Student: The target is an HPt domain-containing protein from Mucispirillum, possibly just one domain of it.

Target sequence: MKVDMETLAKSTGISNIEQLKGFVNDFFTICSKDLARIPQVIEKGDNEALIRHSHNIYGAAYRLRLEDIKQAAACLVRAANNMETEKYDKLYDELAEVFTTSSLDYKETA

Starting antibody Fv, numbered sequentially along each chain: VH: QVQLVQSGAELKKPGSSVKVSCKASGYTSVFLGANWVKQAPGQGLEWIGRIYTRTGKTHYNQDFKDKATLTVDKSTNTAYMELSSLRSEDTAVYYCARWRSYYLFDWGQGTLVTVSS VL: DIQMTQSPSTLSASVGDRVTITCKASENVDNGLSWYQQKPGKAPKLLIYGASILRTGVPSRFSGSGSGTDFTLTISSLQPDDFATYYCGQSENNDITFGQGTKVEVK

Here is the predicted structure of the unmutated complex.
């Protein structure tokens, strides 16, 4: 997704653009670690950890109104809560794609 | 478990082109990110570029921008790389690799392209 | 352009040795570093991602450490299966860059 500061400032109610940039930077830095752990926890069958990591990304994206990332994370959280293990790899790949493309796009324009 | 199967070895003349395929199997999900890597004989790894299968968006190593063209067929879960205007320095093994969260988790077996007069 | 510098280029070792390979990035890559193993005639295999996360199925004698610009791959007790070439790779920006490789060979 495109990370547009003016749009995010309106949707989050955060008018200080420098502070908002800080929150977005922290989001990509912190949540990239959750994203990196998910393949291992899927391979181990650790469903509790899968829910925890995916929900951390969901919650942070929700608070920052990063809607495409939030939606992809929500799909993985829902699949994990329902134990739909056959969907995990696909839903993770969709989350990882939107997360990484958004992160790299943001870094190029910031 | 994901397997990436590449097309077979190619022997080409200078000035021609070649198209290498990489088909993902082992699960039914979309092949979401395909990277291509060159390894010339006795050399290290050199990244060529990446294509996102969902959007068709591409990113190229500047050194390969005029050499390689990446495409994807979502219906067959197959990524393609075309190398144009082949020269002897294009002789290499070419790998496809699946992108997951910034890392190359799965690699194809490699395709030897030999460019010889 | 982020440059990755590995050292050493070649390392002679015996079974049982502790092997240490370093990788230095020209810019901060945070924890966005991976390690690959390649044997002759074979594709690279991902060993470690996120600087320190061991891929499932990789023996626990392999470990990765570091963040920012300085990274280390350690093999705690070299086994016959570990003679190979090792590459680090980074993907912090849109480009992927690899180190030059480290060949671990029989002493």
């Amino acid at each position: 997704m495109k990370v547009d500061m003016e749009t995010l400032a309106k949707s989050t109610g955060i008018s200080n653009i420098e502070q908002l940039k800080g929150f977005v930077n922290d989001f990509f830095t912190i949540c990239s670690k959750d994203l990196a752990r998910i393949p291992q926890v899927i391979e181990k069958g650790d469903n509790e950890a899968l829910i925890r990591h995916s929900h951390n990304i969901y919650g942070a994206a929700y608070r920052l109104r990063l809607e495409d990332i939030k939606q992809a994370a929500a799909c993985l959280v829902r699949a994990a809560n329902n134990m739909e293990t056959e969907k995990y790899d696909k839903l993770y790949d969709e989350l990882a794609e939107v997360f990484t493309t958004s992160s790299l796009d943001y870094k190029e324009t910031a | 478990q994901v397997q990436l199967v590449q097309s077979g070895a190619e022997l080409k003349k200078p000035g021609s082109s070649v198209k290498v395929s990489c088909k993902a199997s082992g699960y039914t999900s979309v092949f979401l990110g395909a990277n291509w890597v060159k390894q010339a004989p006795g050399q290290g790894l050199e990244w060529i570029g990446r294509i996102y299968t969902r959007t068709g968006k591409t990113h190229y190593n500047q050194d390969f921008k005029d050499k390689a063209t990446l495409t994807v067929d979502k219906s067959t879960n197959t990524a393609y790389m075309e190398l144009s205007s082949l020269r002897s320095e294009d002789t290499a093994v070419y790998y496809c690799a699946r992108w997951r969260s910034y890392y190359l988790f799965d690699w194809g077996q490699g395709t030897l392209v030999t460019v010889s007069s | 352009d982020i440059q990755m510098t590995q050292s050493p280029s070649t390392l002679s070792a015996s079974v049982g040795d502790r092997v240490t390979i370093t990788c230095k990035a020209s810019e901060n890559v945070d924890n966005g570093l991976s390690w690959y193993q390649q044997k002759p005639g074979k594709a690279p295999k991902l060993l470690i991602y996120g600087a320190s996360i061991l891929r499932t199925g990789v023996p626990s004698r392999f470990s990765g450490s570091g963040s920012g610009t300085d990274f280390t791959l350690t093999i705690s007790s070299l086994q016959p299966d570990d003679f190979a070439t090792y590459y680090c790779g980074q993907s912090e920006n849109n480009d992927i860059t690899f180190g030059q490789g480290t060949k671990v060979e029989v002493k």

Tutor: Every structure and binding outcome here is a prediction from modelling, with nothing measured.

Student: The first trial combines VH S29E and VH Y102S. The serine, in CDR-H1, grazes target K90; the tyrosine, in CDR-H3, rests against target T100 and L104 and hydrogen-bonds to S103. Does predicted binding go down?

Tutor: Yes, sharply, so the starting design remains the incumbent. The model finds no reliable placement for this variant. Losing a large ring from the target's helical surface is a plausible cause, but the replacements come together and neither can be blamed alone.

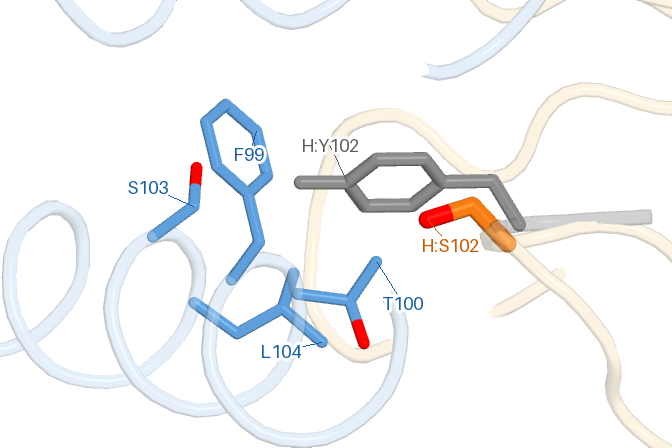
VH Y102S beside target F99, T100, S103 and L104, with the old side chain gray, the new one orange and target residues blue. These views use one predicted model apiece and draw its polar contacts as dashes; the discussion ignores those that don't recur across predictions.

Student: VH S101, in CDR-H3, touches target L35 and hydrogen-bonds to Y92. Would the S101G variant be expected to bind less well than the incumbent?

Tutor: No, better, and it becomes the incumbent. Glycine bonds to target Y92 through its backbone, and the pose shifts. VH Y52 gains a hydrogen bond to target T100 and VH T55 bonds to E97, while CDR-L2 of VL loses some contact with target A36, Q40 and E43. Removing the side chain may let the loop settle more comfortably.

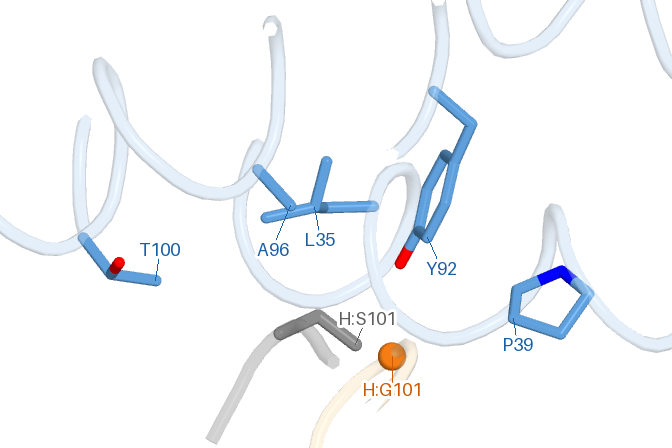
VH S101G with target L35, P39, Y92, A96 and T100.

Student: In that pose, VH Y102 lies against target S32, L35, A36 and T100. Is predicted binding worse or better with Y102F?

Tutor: Better, so the phenylalanine is carried forward. Its ring contacts target L35, F99, T100 and L104, a largely hydrophobic patch that probably suits a ring with no hydroxyl to bury. Elsewhere, VL E92 gains a salt bridge to target K107, while VH T55 loses its bonds to E97.

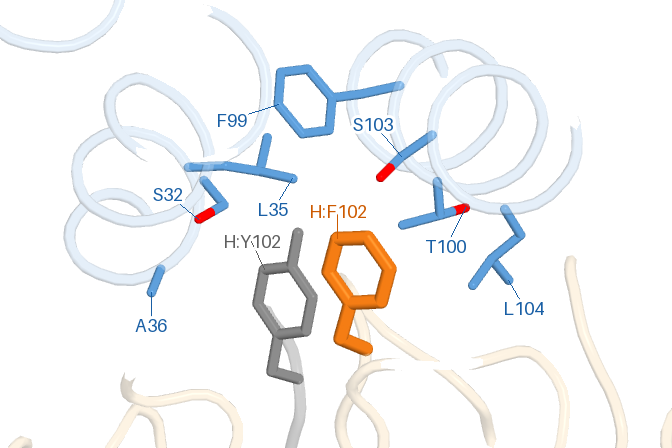
VH Y102F among target S32, L35, A36, F99, T100, S103 and L104.

Student: VL I53, in CDR-L2, sits against target A36, R37 and Q40. Would I53K tighten or loosen the modelled grip?

Tutor: Loosen it greatly, and the incumbent stays. Lysine still touches target R37, but brings positive charge close to positive charge. That repulsion likely unsettles the wider interface: the salt bridges from VH R100 to target D93 and from VL E92 to target K107 both disappear.

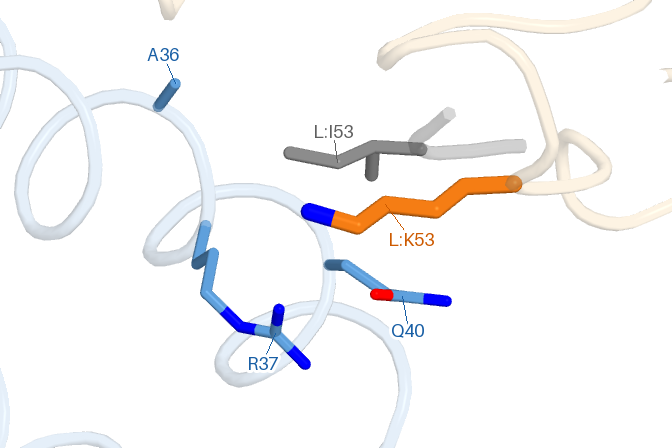
VL I53K near target A36, R37 and Q40.

Student: VH S29 just brushes target K90 and D93, and VH R98, in CDR-H3, only brushes D93. After S29Y and R98Y together, does predicted binding drop?

Tutor: Yes, and both are discarded. VH Y29 makes no consistent contact, and VH Y98 still only skims target D93. Removing a positive charge near that aspartate may matter, but the contacts explain little and the two effects cannot be separated.

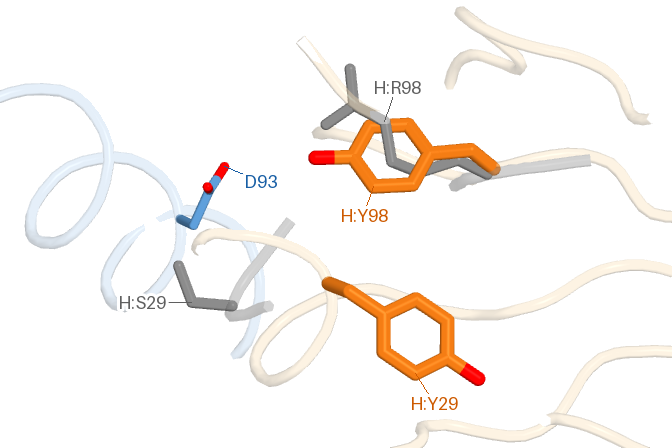
VH S29Y and R98Y with target D93, the old binder superimposed on the new pose.

Student: Take VH G101T with VL I53Q. The glycine lightly touches target L35, Y92, A96 and T100, and the isoleucine meets target A36, R37 and Q40. Is this variant predicted to bind less well?

Tutor: Yes, much less well, so the incumbent holds. VH T101 contacts target L35 and hydrogen-bonds to Y92, while VL Q53 touches and bonds to target Q40. However, VH F102 loses its contacts with target L35, F99 and L104. A branched neighbour may push the ring off its patch, which fits glycine's advantage over serine, though the glutamine could also contribute.

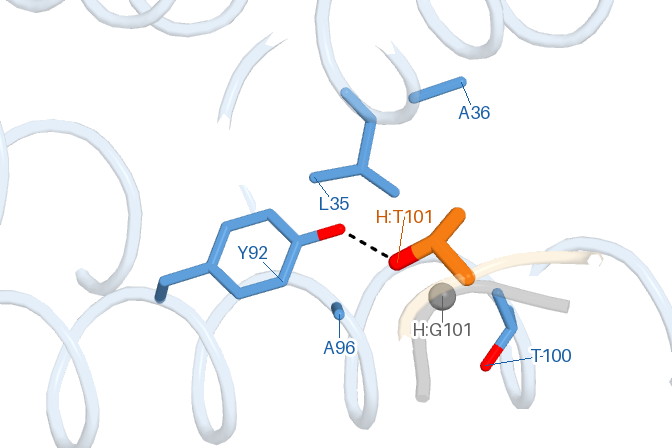
VH G101T with target L35, A36, Y92, A96 and T100.

Student: VH S29 lies at the fringe of target K90 and D93, and the backbone of VL L54, in CDR-L2, hydrogen-bonds to target Q40. Is modelled binding worse or better with VH S29T plus VL L54R?

Tutor: Neither; it is about the same, and the incumbent stays. The threonine rests against target K90, while the arginine has only glancing contact with Q40. A small gain may offset a small loss, or both may matter little.

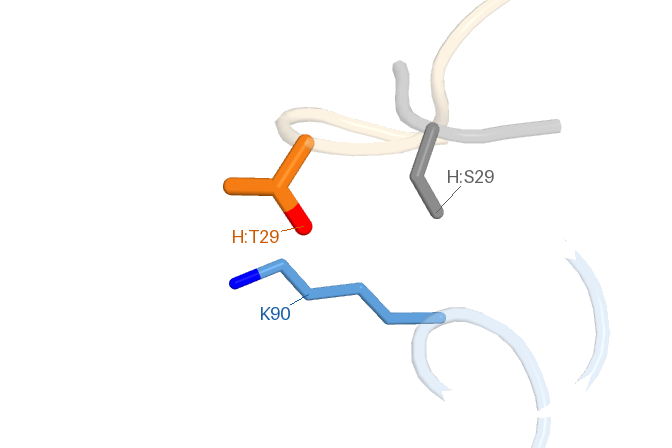
VH S29T beside target K90, the old binder superimposed on the new pose.

Student: VH F102 nestles against target L35, F99, T100 and L104. Would F102W tighten or loosen the predicted hold?

Tutor: Loosen it, so phenylalanine stays. Tryptophan keeps target L35, F99 and T100 but loses L104, and the salt bridge from VL E92 to target K107 goes too. The patch seems to fit a plain six-membered ring better than a larger or more polar one.

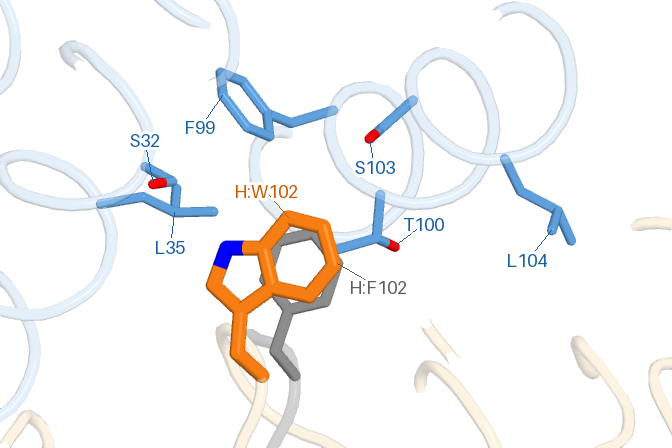
VH F102W among target S32, L35, F99, T100, S103 and L104.

Student: VL T56, in CDR-L2, touches target E43 and hydrogen-bonds to it. After T56N, does computed binding fall?

Tutor: No, it stays about level, leaving the incumbent in place. Asparagine makes the same kinds of contact with target E43, so either small hydrogen-bond donor seems adequate.

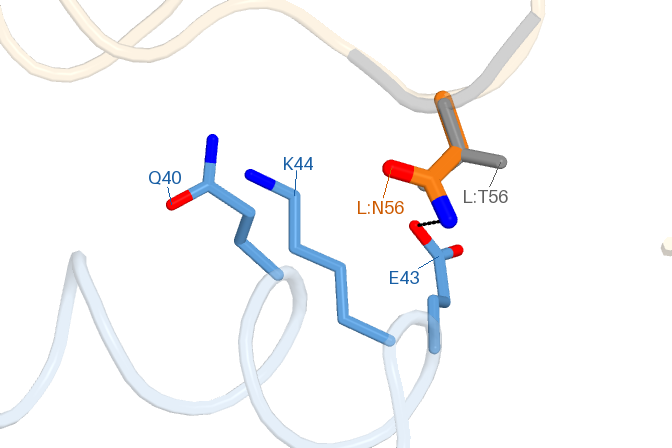
VL T56N near target Q40, E43 and K44.

Student: VH Y27, in CDR-H1, leans on target D89. Would the Y27R variant be expected to bind less well?

Tutor: No, about as well, and tyrosine is retained. Arginine forms a salt bridge with target D89. Perhaps that only compensates for the lost ring contact, since charges must shed water to pair.

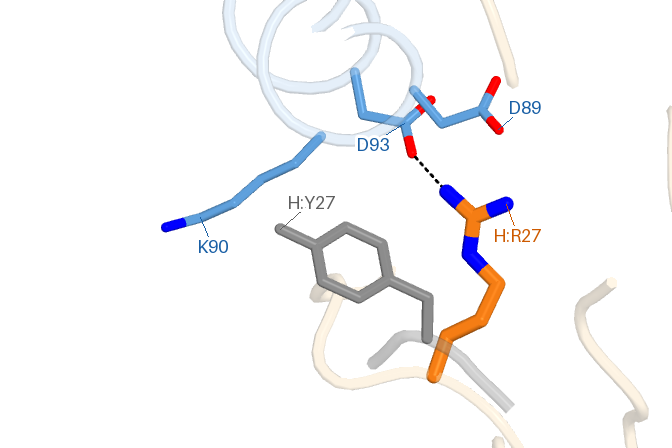
VH Y27R with target D89, K90 and D93.

Student: VH L32, also in CDR-H1, contacts target D93. Is predicted binding worse or better with L32M?

Tutor: Worse, so leucine stays. Methionine reaches further, touching target D93, A96, E97 and T100. Yet VH R54 trades its salt bridge with target E97 for a backbone hydrogen bond, VH F102 loses target L104, and VL I53 loses target A36. The longer side chain probably gains its contacts at the expense of more useful ones.

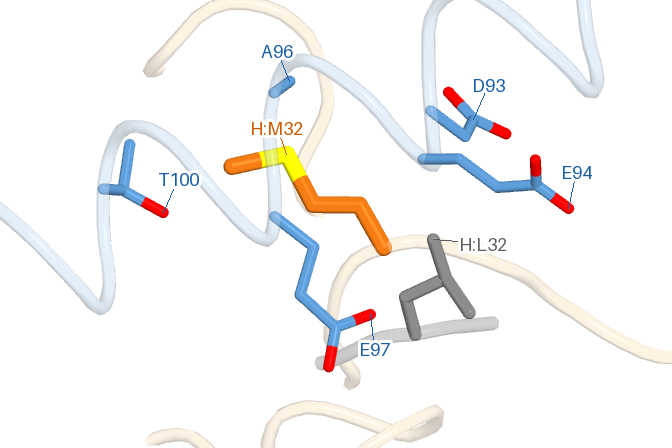
VH L32M with target D93, E94, A96, E97 and T100.

Student: VL E92, in CDR-L3, makes a salt bridge and a backbone hydrogen bond with target K107. Would E92Y tighten or loosen the modelled grip?

Tutor: Tighten it, giving a new incumbent. Tyrosine keeps the backbone bond and lies against target K107. VH F102 also gains contact with target S103, and VL D30 bonds to target T29. Lysine's long hydrocarbon stem can support a ring, which may be worth more here than the charge pair.

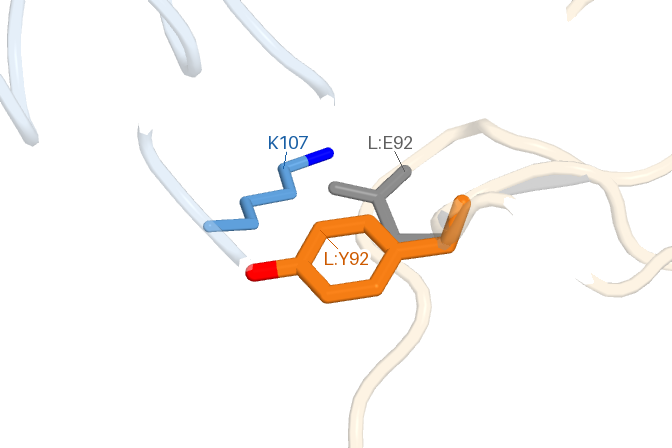
VL E92Y beside target K107.

Student: VL G32, in CDR-L1, has no consistent target contact, while VL N94, in CDR-L3, touches target L104 and hydrogen-bonds to E108. After G32H and N94Q, does predicted binding go down?

Tutor: No, it goes up, and both join the incumbent. Histidine hydrogen-bonds to target S32. Glutamine keeps target L104 and bonds to D105 instead of E108. The longer side chains plausibly reach useful polar partners, but the credit belongs to the pair.

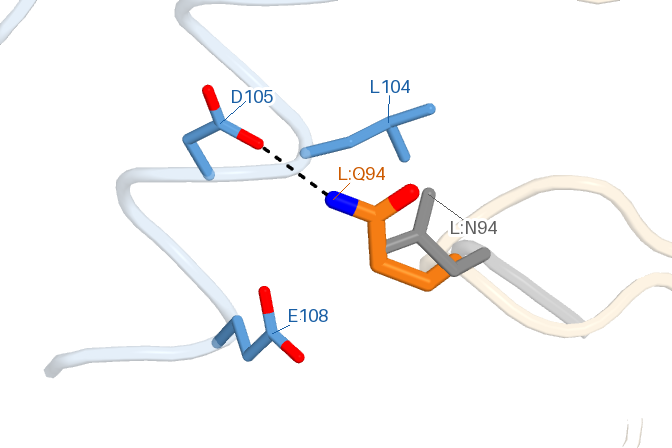
VL N94Q with target L104, D105 and E108.

Student: VL N31, in CDR-L1, hydrogen-bonds to target S32, and VL N93, in CDR-L3, grazes target L104. Would a variant with N31T and N93T be predicted to bind less well?

Tutor: No, about as well, and the incumbent is kept. VL T31 loses the bond and merely skims target K33, while VL T93 still grazes target L104. That bond seems dispensable, perhaps because VL H32 also engages target S32.

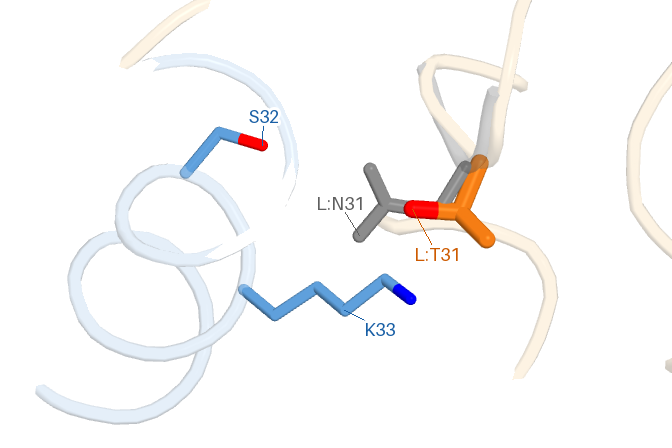
VL N31T near target S32 and K33.

Student: VH R100, in CDR-H3, forms salt bridges with target D89 and D93 and rests against Y92. Is computed binding worse or better with R100E?

Tutor: Worse, so arginine stays. Glutamate still touches target Y92, but gives up the salt bridges and puts negative charge near D93. VH R98 also loses its bridge to target D93, and VH F105 loses target P39. This acidic patch apparently prefers a positive partner.

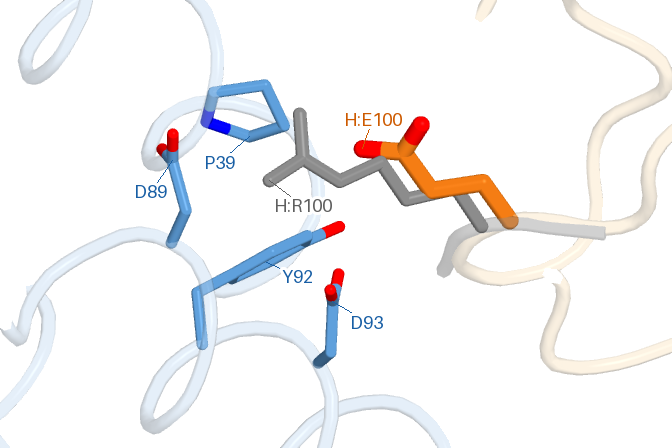
VH R100E with target P39, D89, Y92 and D93.

Student: Which design is best overall?

Tutor: The one carrying VH S101G and Y102F with VL G32H, E92Y and N94Q. It is predicted to bind far better than the start, with a confidently modelled interface.

Final sequence: VH: QVQLVQSGAELKKPGSSVKVSCKASGYTSVFLGANWVKQAPGQGLEWIGRIYTRTGKTHYNQDFKDKATLTVDKSTNTAYMELSSLRSEDTAVYYCARWRGFYLFDWGQGTLVTVSS VL: DIQMTQSPSTLSASVGDRVTITCKASENVDNHLSWYQQKPGKAPKLLIYGASILRTGVPSRFSGSGSGTDFTLTISSLQPDDFATYYCGQSYNQDITFGQGTKVEVK

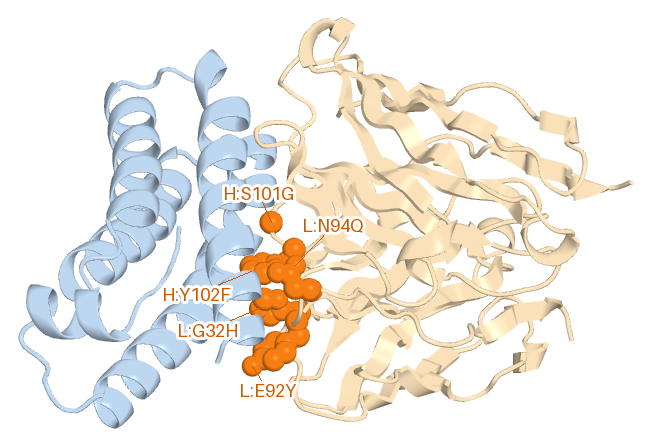
The whole final complex, with the target pale blue, the binder pale orange and side chains that differ from the start as orange spheres.

Student: What does this target want from a binder?

Tutor: The predictions favor phenylalanine at VH 102, against target L35, F99, T100, S103 and L104, with glycine beside it at VH 101. They favor positive charge facing the acidic residues, most clearly arginine at VH 100 for target D89 and D93. In the final model, VH R98, R54 and K57 likewise pair with target D93, E97 and D105, respectively.

On VL, they favor isoleucine at 53 against target A36, R37 and Q40, tyrosine at 92 against target K107, and histidine at 32 together with glutamine at 94 for hydrogen bonds to target S32 and D105. Threonine or asparagine serves at VL 56, facing target E43.

They argue against like charges near target R37 or D93, a larger ring at VH 102, and methionine in place of leucine at VH 32. Added contacts are a poor guide on their own, especially when they come with VH F102 slipping from its hydrophobic patch.